The target is a DUF1642 domain-containing protein. The site addressed here was a largely hydrophobic patch, formed mostly by loops with contributions from neighbouring strands and helices.

Target sequence: MKRYKLKKDTLCAKAGTVFEERVDEFDGKILINEEFKYKIIVDCVDNFDDWLEEIPEHKRPRAEYGEKYHYINDCGDIVEDYKDEDDSDDYCYSIGNYGLTVKELEVKREYNIARQTLLDDAEGGKFIDYVDNWYVFKSIIDWAPGNSSTYMPGVIYFRTKNTAIKSLKEHKEQWEIVRKYETGEK

The starting design, a 69-residue helical minibinder: GRKEFLRRQIARVQRIQAETKAFRDEILSGLDQSDPEGGKLHNDIAFLFILILTEIKYVEYVLEYALAQ

In silico complex, binder last:
Amino acid sequence: MKRYKLKKDTLCAKAGTVFEERVDEFDGKILINEEFKYKIIVDCVDNFDDWLEEIPEHKRPRAEYGEKYHYINDCGDIVEDYKDEDDSDDYCYSIGNYGLTVKELEVKREYNIARQTLLDDAEGGKFIDYVDNWYVFKSIIDWAPGNSSTYMPGVIYFRTKNTAIKSLKEHKEQWEIVRKYETGEK
Amino acid sequence: GRKEFLRRQIARVQRIQAETKAFRDEILSGLDQSDPEGGKLHNDIAFLFILILTEIKYVEYVLEYALAQ
């Protein structure tokens, strides 16, 4: 769904107001904003680019024809390839095993290894209703075990409290690798 | 008949759209965009004509829908 921001102040809306493009069966392409009472038909906007600037979609980059991309092979090595005319890179791209630089994949590989180590520490733990579900978190003071009866997506649930504590003692470095990656800290 | 009447009104609405654009352009050509006050007025009027032309286009679409029935 394309989005556009208004480039100029008007009587009806300030510059920076965001409109969503939708297709109406009768009106064609229209611009709407829930706080803006009027609908705008795109075809009625002469000099469209003077009024509206497209907001880029936030998409992962993908190599164009003839450009390099990288993936991690079944031996754990980072491999370079070139985008061809077919979509042979589709599965690597879709599962997130894909990058335009070697460095990007080195960071991803380090994260994957660390996270898998922590999953192994969990000894097959799964979230279960009506029991103590042990996990690990970082407070402003330090890392600590916690428990919850509420499912939180992406959390590693440990089989027991003791397995969570052991993971922190033995794999503090891996917990830091995971935290840095997930928070975007370098 | 009814189809003939609707076709005439669609043609008339299309002429009104063209005349409205010409009117907009005449007003805007008289405003000094290099002056901050004139530039603001220019933008305000130009945007209001976007809304006016949108509403006139709705009338055309309704007539076209009725013709297709």
């Amino acid at each position: 769904m394309k989005r556009y921001k208004l480039k100029k102040d008007t009587l009806c809306a300030k510059a920076g107001t965001v409109f969503e493009e939708r297709v109406d069966e009768f009106d064609g392409k229209i611009l709407i904003n829930e706080e803006f009472k009027y609908k705008i038909i795109v075809d009625c906007v002469d000099n469209f680019d003077d009024w509206l600037e497209e907001i880029p979609e936030h998409k992962r980059p993908r190599a164009e024809y003839g450009e390099k991309y990288h993936y991690i092979n079944d031996c754990g090595d980072i491999v370079e390839d070139y985008k061809d005319e077919d979509d042979s890179d589709d599965y690597c791209y879709s599962i997130g095993n894909y990058g335009l630089t070697v460095k990007e994949l080195e960071v991803k590989r380090e994260y994957n290894i660390a996270r898998q180590t922590l999953l192994d520490d969990a000894e097959g733990g799964k979230f279960i209703d009506y029991v103590d579900n042990w996990y690990v978190f970082k407070s402003i003071i330090d890392w600590a075990p916690g428990n919850s009866s509420t499912y939180m997506p992406g959390v590693i649930y440990f089989r027991t409290k003791n397995t969570a504590i052991k993971s922190l003692k033995e794999h503090k470095e891996q917990w830091e690798i995971v935290r840095k990656y997930e928070t975007g800290e370098k | 008949g009814r189809k003939e009447f609707l076709r005439r009104q669609i043609a008339r609405v299309q002429r009104i759209q063209a005349e409205t654009k010409a009117f907009r352009d005449e007003i805007l050509s008289g405003l000094d965009q290099s002056d901050p006050e004139g530039g603001k007025l220019h933008n305000d009027i130009a945007f209001l004509f976007i809304l006016i032309l949108t509403e006139i286009k709705y009338v055309e679409y309704v007539l076209e829908y009725a013709l297709a029935q």

All structures and binding effects described here were predicted by computation, and none was measured.

The binder initially engaged the site mainly through its second helix, from D44 to Y65, while R24 on its first helix formed a salt bridge with target D46. Each variant added one mutation to the running best.

## Variant 1: L41→A

L41→A, in the binder's second helix, scored level with the starting design and was not kept. Neither leucine nor alanine made steady contact with the target, so shortening the side chain apparently cost the interface nothing.

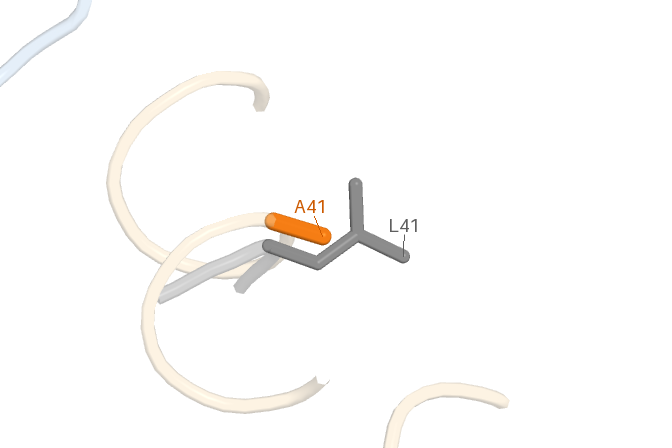
Binder L41→A, with the old side chain in gray and the new one in orange; target residues, otherwise blue, are too distant to appear. Only one of the repeated predictions is pictured each time, with dashes for its possible hydrogen bonds; the text counts only contacts that most of the models share.

## Variant 2: L53→Y

L53→Y was predicted to destabilize the complex. The leucine, on the second helix, rested against target C44, whereas the tyrosine variant could not be placed reliably. The larger ring may have fitted poorly, but there were no trustworthy contacts to confirm that.

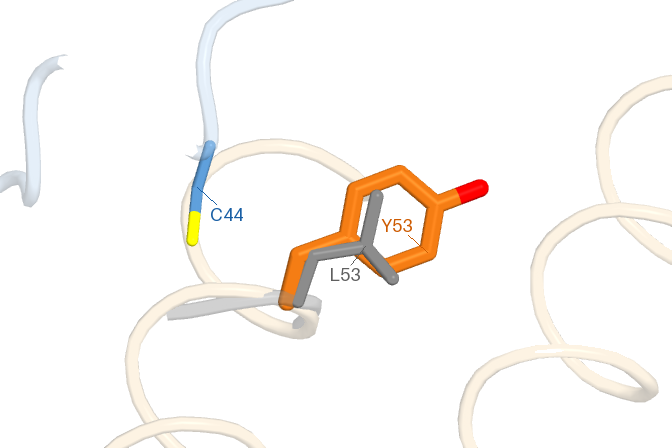
Binder L53→Y beside target C44.

## Variant 3: T54→S

T54→S scored above the starting design and became the running best. The threonine had lain against target K39, I40 and I41 while hydrogen bonding to the I41 backbone. Serine retained that bond and the I41 packing, and binder L51 gained contact with target I40.

Serine is threonine without the methyl branch. Removing that branch plausibly let the second helix settle more comfortably while preserving the hydroxyl.

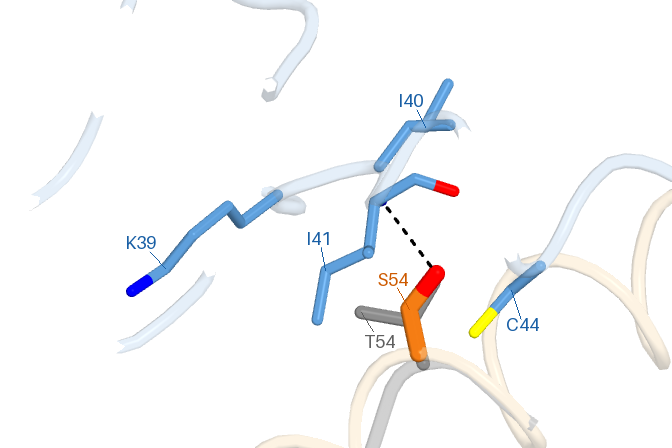
Binder T54→S with target K39, I40, I41 and C44.

## Variant 4: L53→F

With S54 in place, L53→F scored below the running best. Phenylalanine touched target C44 just as leucine had, so the contacts did not explain the drop. Since phenylalanine has no hydroxyl, that group alone was probably not tyrosine's problem.

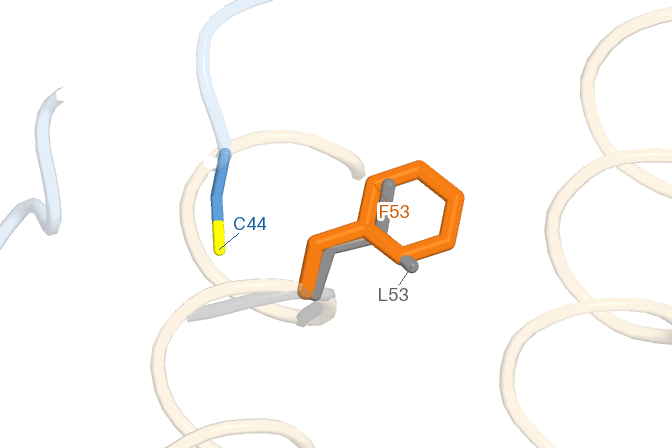
Binder L53→F next to target C44.

## Variant 5: S54→E

S54→E was predicted to destabilize the complex severely. Serine had nestled against target I41 and bonded to its backbone, but glutamate yielded no dependable binding arrangement. A long, charged side chain would likely be hard to bury so near the target's main chain.

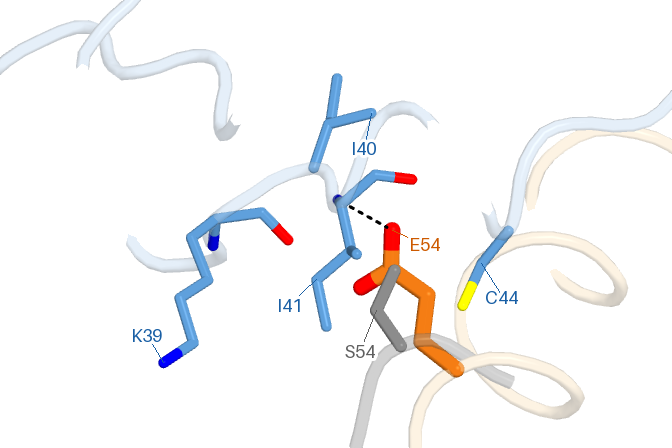
Binder S54→E among target K39, I40, I41 and C44.

## Variant 6: L51→A

The L51→A variant scored far below the running best. This second-helix leucine had contacted target F36, Y38 and I40, and with alanine the binder's placement became uncertain. A lone methyl group presumably could not cover that aromatic and aliphatic cluster.

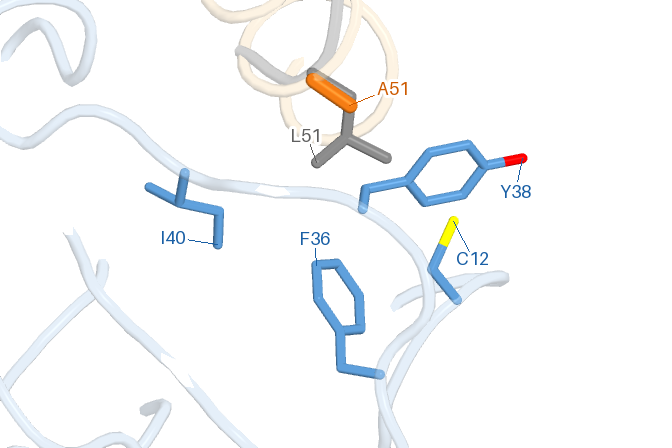
Binder L51→A with target C12, F36, Y38 and I40.

## Variant 7: L53→V

L53→V was predicted to destabilize the complex. Valine still reached target C44, but binder D44 lost its hydrogen bond to the backbone of target L11. Valine branches close to the main chain and suits helices less well than leucine, so it may have disturbed how the helix sat.

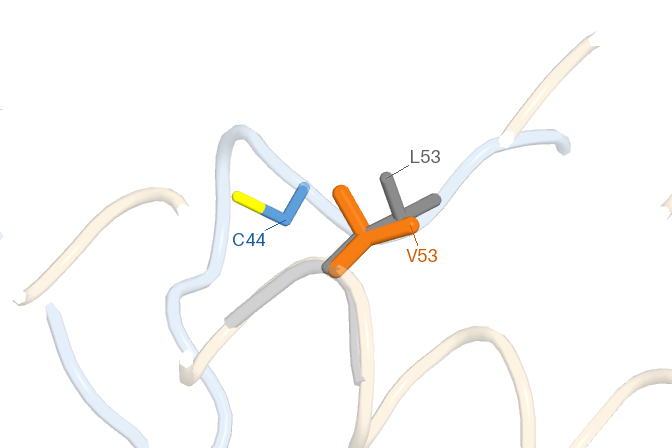
Binder L53→V alongside target C44.

## Variant 8: Y61→W

Y61→W was predicted to stabilize the complex greatly, and it joined S54 in the running best. The tyrosine, late in the second helix, had touched target F26 and D27. Tryptophan kept F26, gave up D27 and reached target D24, G28, I30 and I41. Binder Y58 also came into contact with target I41.

The larger indole ring seemed to span the space between target F26 and the isoleucines. Burying more of that nonpolar surface was a likely source of the gain.

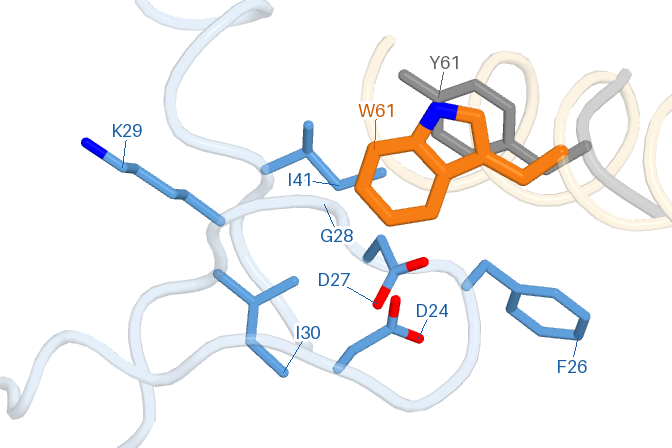
Binder Y61→W amid target D24, F26, D27, G28, K29, I30 and I41.

## Variant 9: S34→D

S34→D left the complex's predicted stability essentially unchanged and was not carried forward. The position lay in a binder loop, where neither residue held a lasting contact with the target. The added charge therefore had no evident partner across the interface.

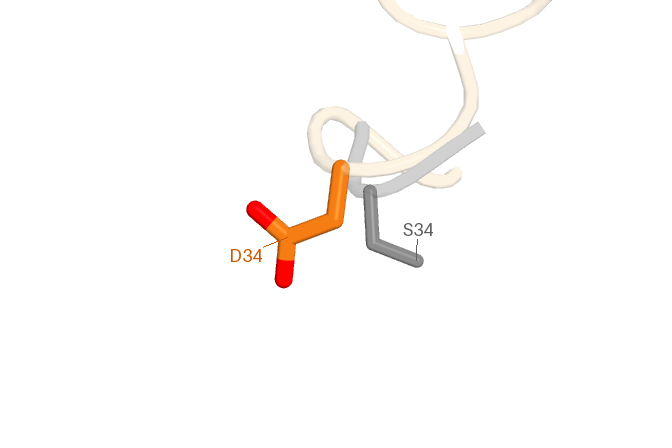
Binder S34→D, with no target residue near enough to show.

## Variant 10: E26→D

E26→D scored about the same as the running best, so glutamate stayed. The mutation shortened an acidic side chain on the first helix while preserving its charge, and neither version engaged the target consistently.

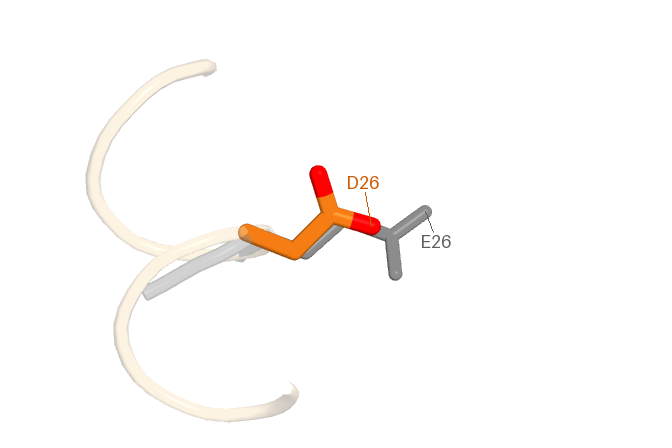
Binder E26→D, with no target residue within drawing range.

## Variant 11: N43→F

N43→F scored below the running best. The asparagine, on the second helix, had only grazed target K8, D9 and W51. Phenylalanine made firmer contact with K8 and W51, but the hydrogen bond from binder D44 to target L11 disappeared. Accommodating the ring may have cost more in neighbouring geometry than the added packing returned.

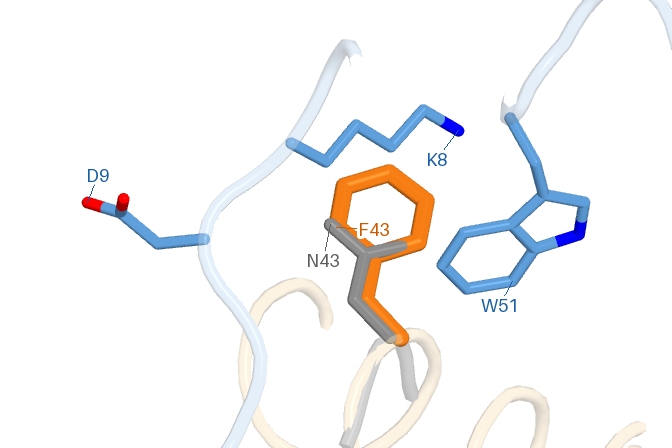
Binder N43→F near target K8, D9 and W51.

## Variant 12: S54→E with W61 present

Repeated in the tryptophan-containing binder, S54→E again scored far below the running best. Here serine contacted target I40 and I41 and bonded to the I41 backbone, while the glutamate variant once more had no reliable placement. The broader packing at binder position 61 evidently could not compensate.

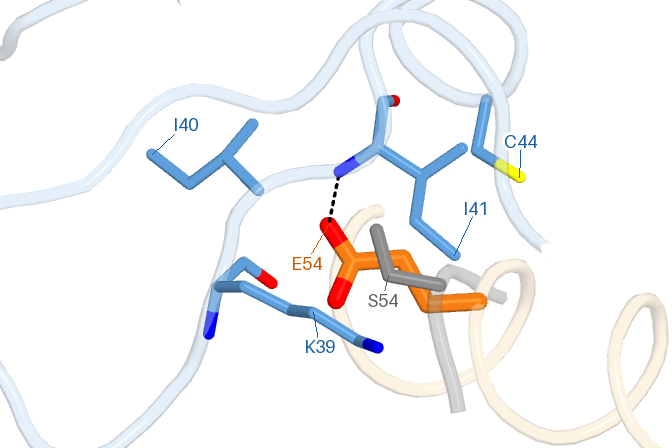
Binder S54→E shown against target K39, I40, I41 and C44.

## Variant 13: L53→Y with W61 present

L53→Y was predicted to destabilize this version of the complex too. This time tyrosine could be placed, lying against target C44 like leucine, but binder Y58 lost contact with target I41. That suggested the ring brought no new partner and unsettled packing farther along the helix.

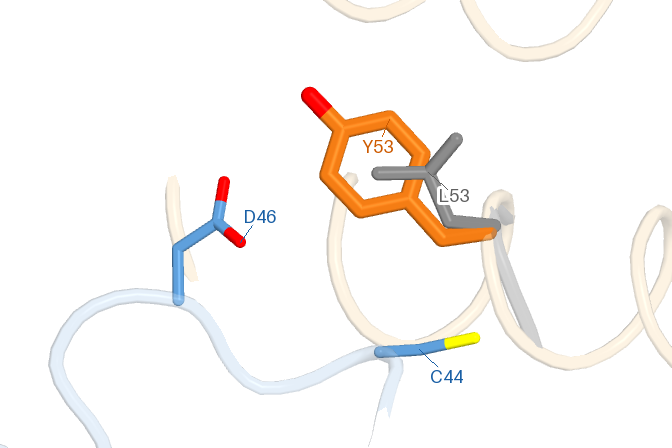
Binder L53→Y with target C44 and D46.

## Variant 14: D44→N

D44→N scored on a par with the running best and was not adopted. Both aspartate and asparagine leaned on target L11 and hydrogen bonded to its backbone. The negative charge thus appeared dispensable at this second-helix position when shape and hydrogen bonding were preserved.

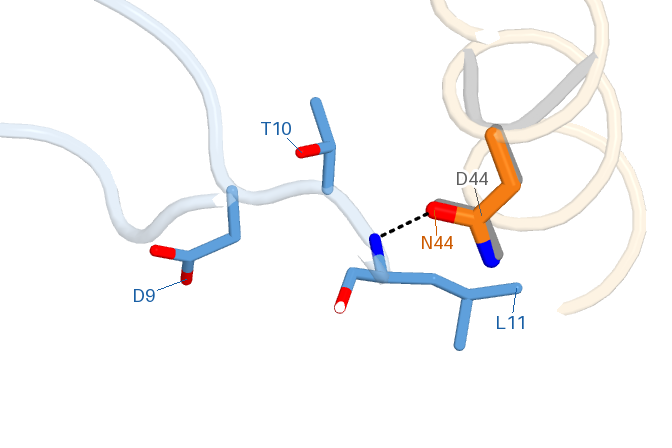
Binder D44→N beside target D9, T10 and L11.

## Variant 15: F47→V

F47→V was predicted to destabilize the complex sharply. From the second helix, phenylalanine had reached target T10, C12, F36, I40 and W51. Valine kept T10, C12 and W51 but fell short of F36 and I40. Binder D44 also lost its bond to target L11, and binder S54 its packing against target I40.

New contacts, from binder N43 to target W51 and binder L48 to target L11, did not make up the difference. Valine was probably too small to fill the hydrophobic space the ring had occupied.

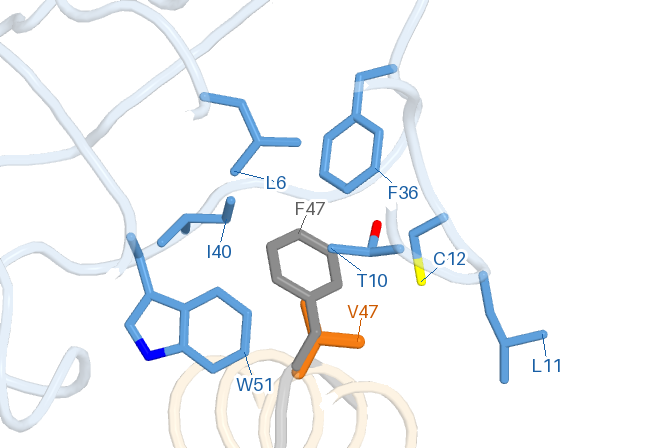
Binder F47→V among target L6, T10, L11, C12, F36, I40 and W51.

## The final design

The overall best was variant 8, carrying T54→S and Y61→W. It scored far above the starting design, and its interface was predicted with confidence.

Final sequence: GRKEFLRRQIARVQRIQAETKAFRDEILSGLDQSDPEGGKLHNDIAFLFILILSEIKYVEWVLEYALAQ

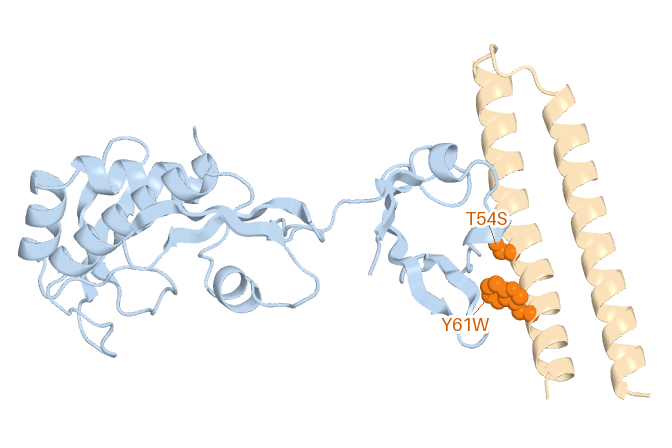
The final complex, with the target in pale blue, the binder in pale orange and the mutated side chains S54 and W61 as orange spheres.

## What this target wants from a binder

The predictions favored a helix with substantial hydrophobic side chains at binder positions 47, 51 and 61. Phenylalanine at 47 reached target F36, I40 and W51, leucine at 51 covered target F36, Y38 and I40, and tryptophan at 61 spanned target F26, I30 and I41.

Small polar residues suited the positions that met the target's backbone. Serine was the best residue tried at binder position 54, opposite target I41, and either aspartate or asparagine served at 44, opposite target L11. The mutations tried at binder positions 26, 34 and 41, which lacked steady target contacts, made little difference.

The predictions argued most strongly against shrinking binder F47 or L51 and against glutamate at 54. They also disfavored phenylalanine at 43 and replacing the leucine at 53 with tyrosine, phenylalanine or valine.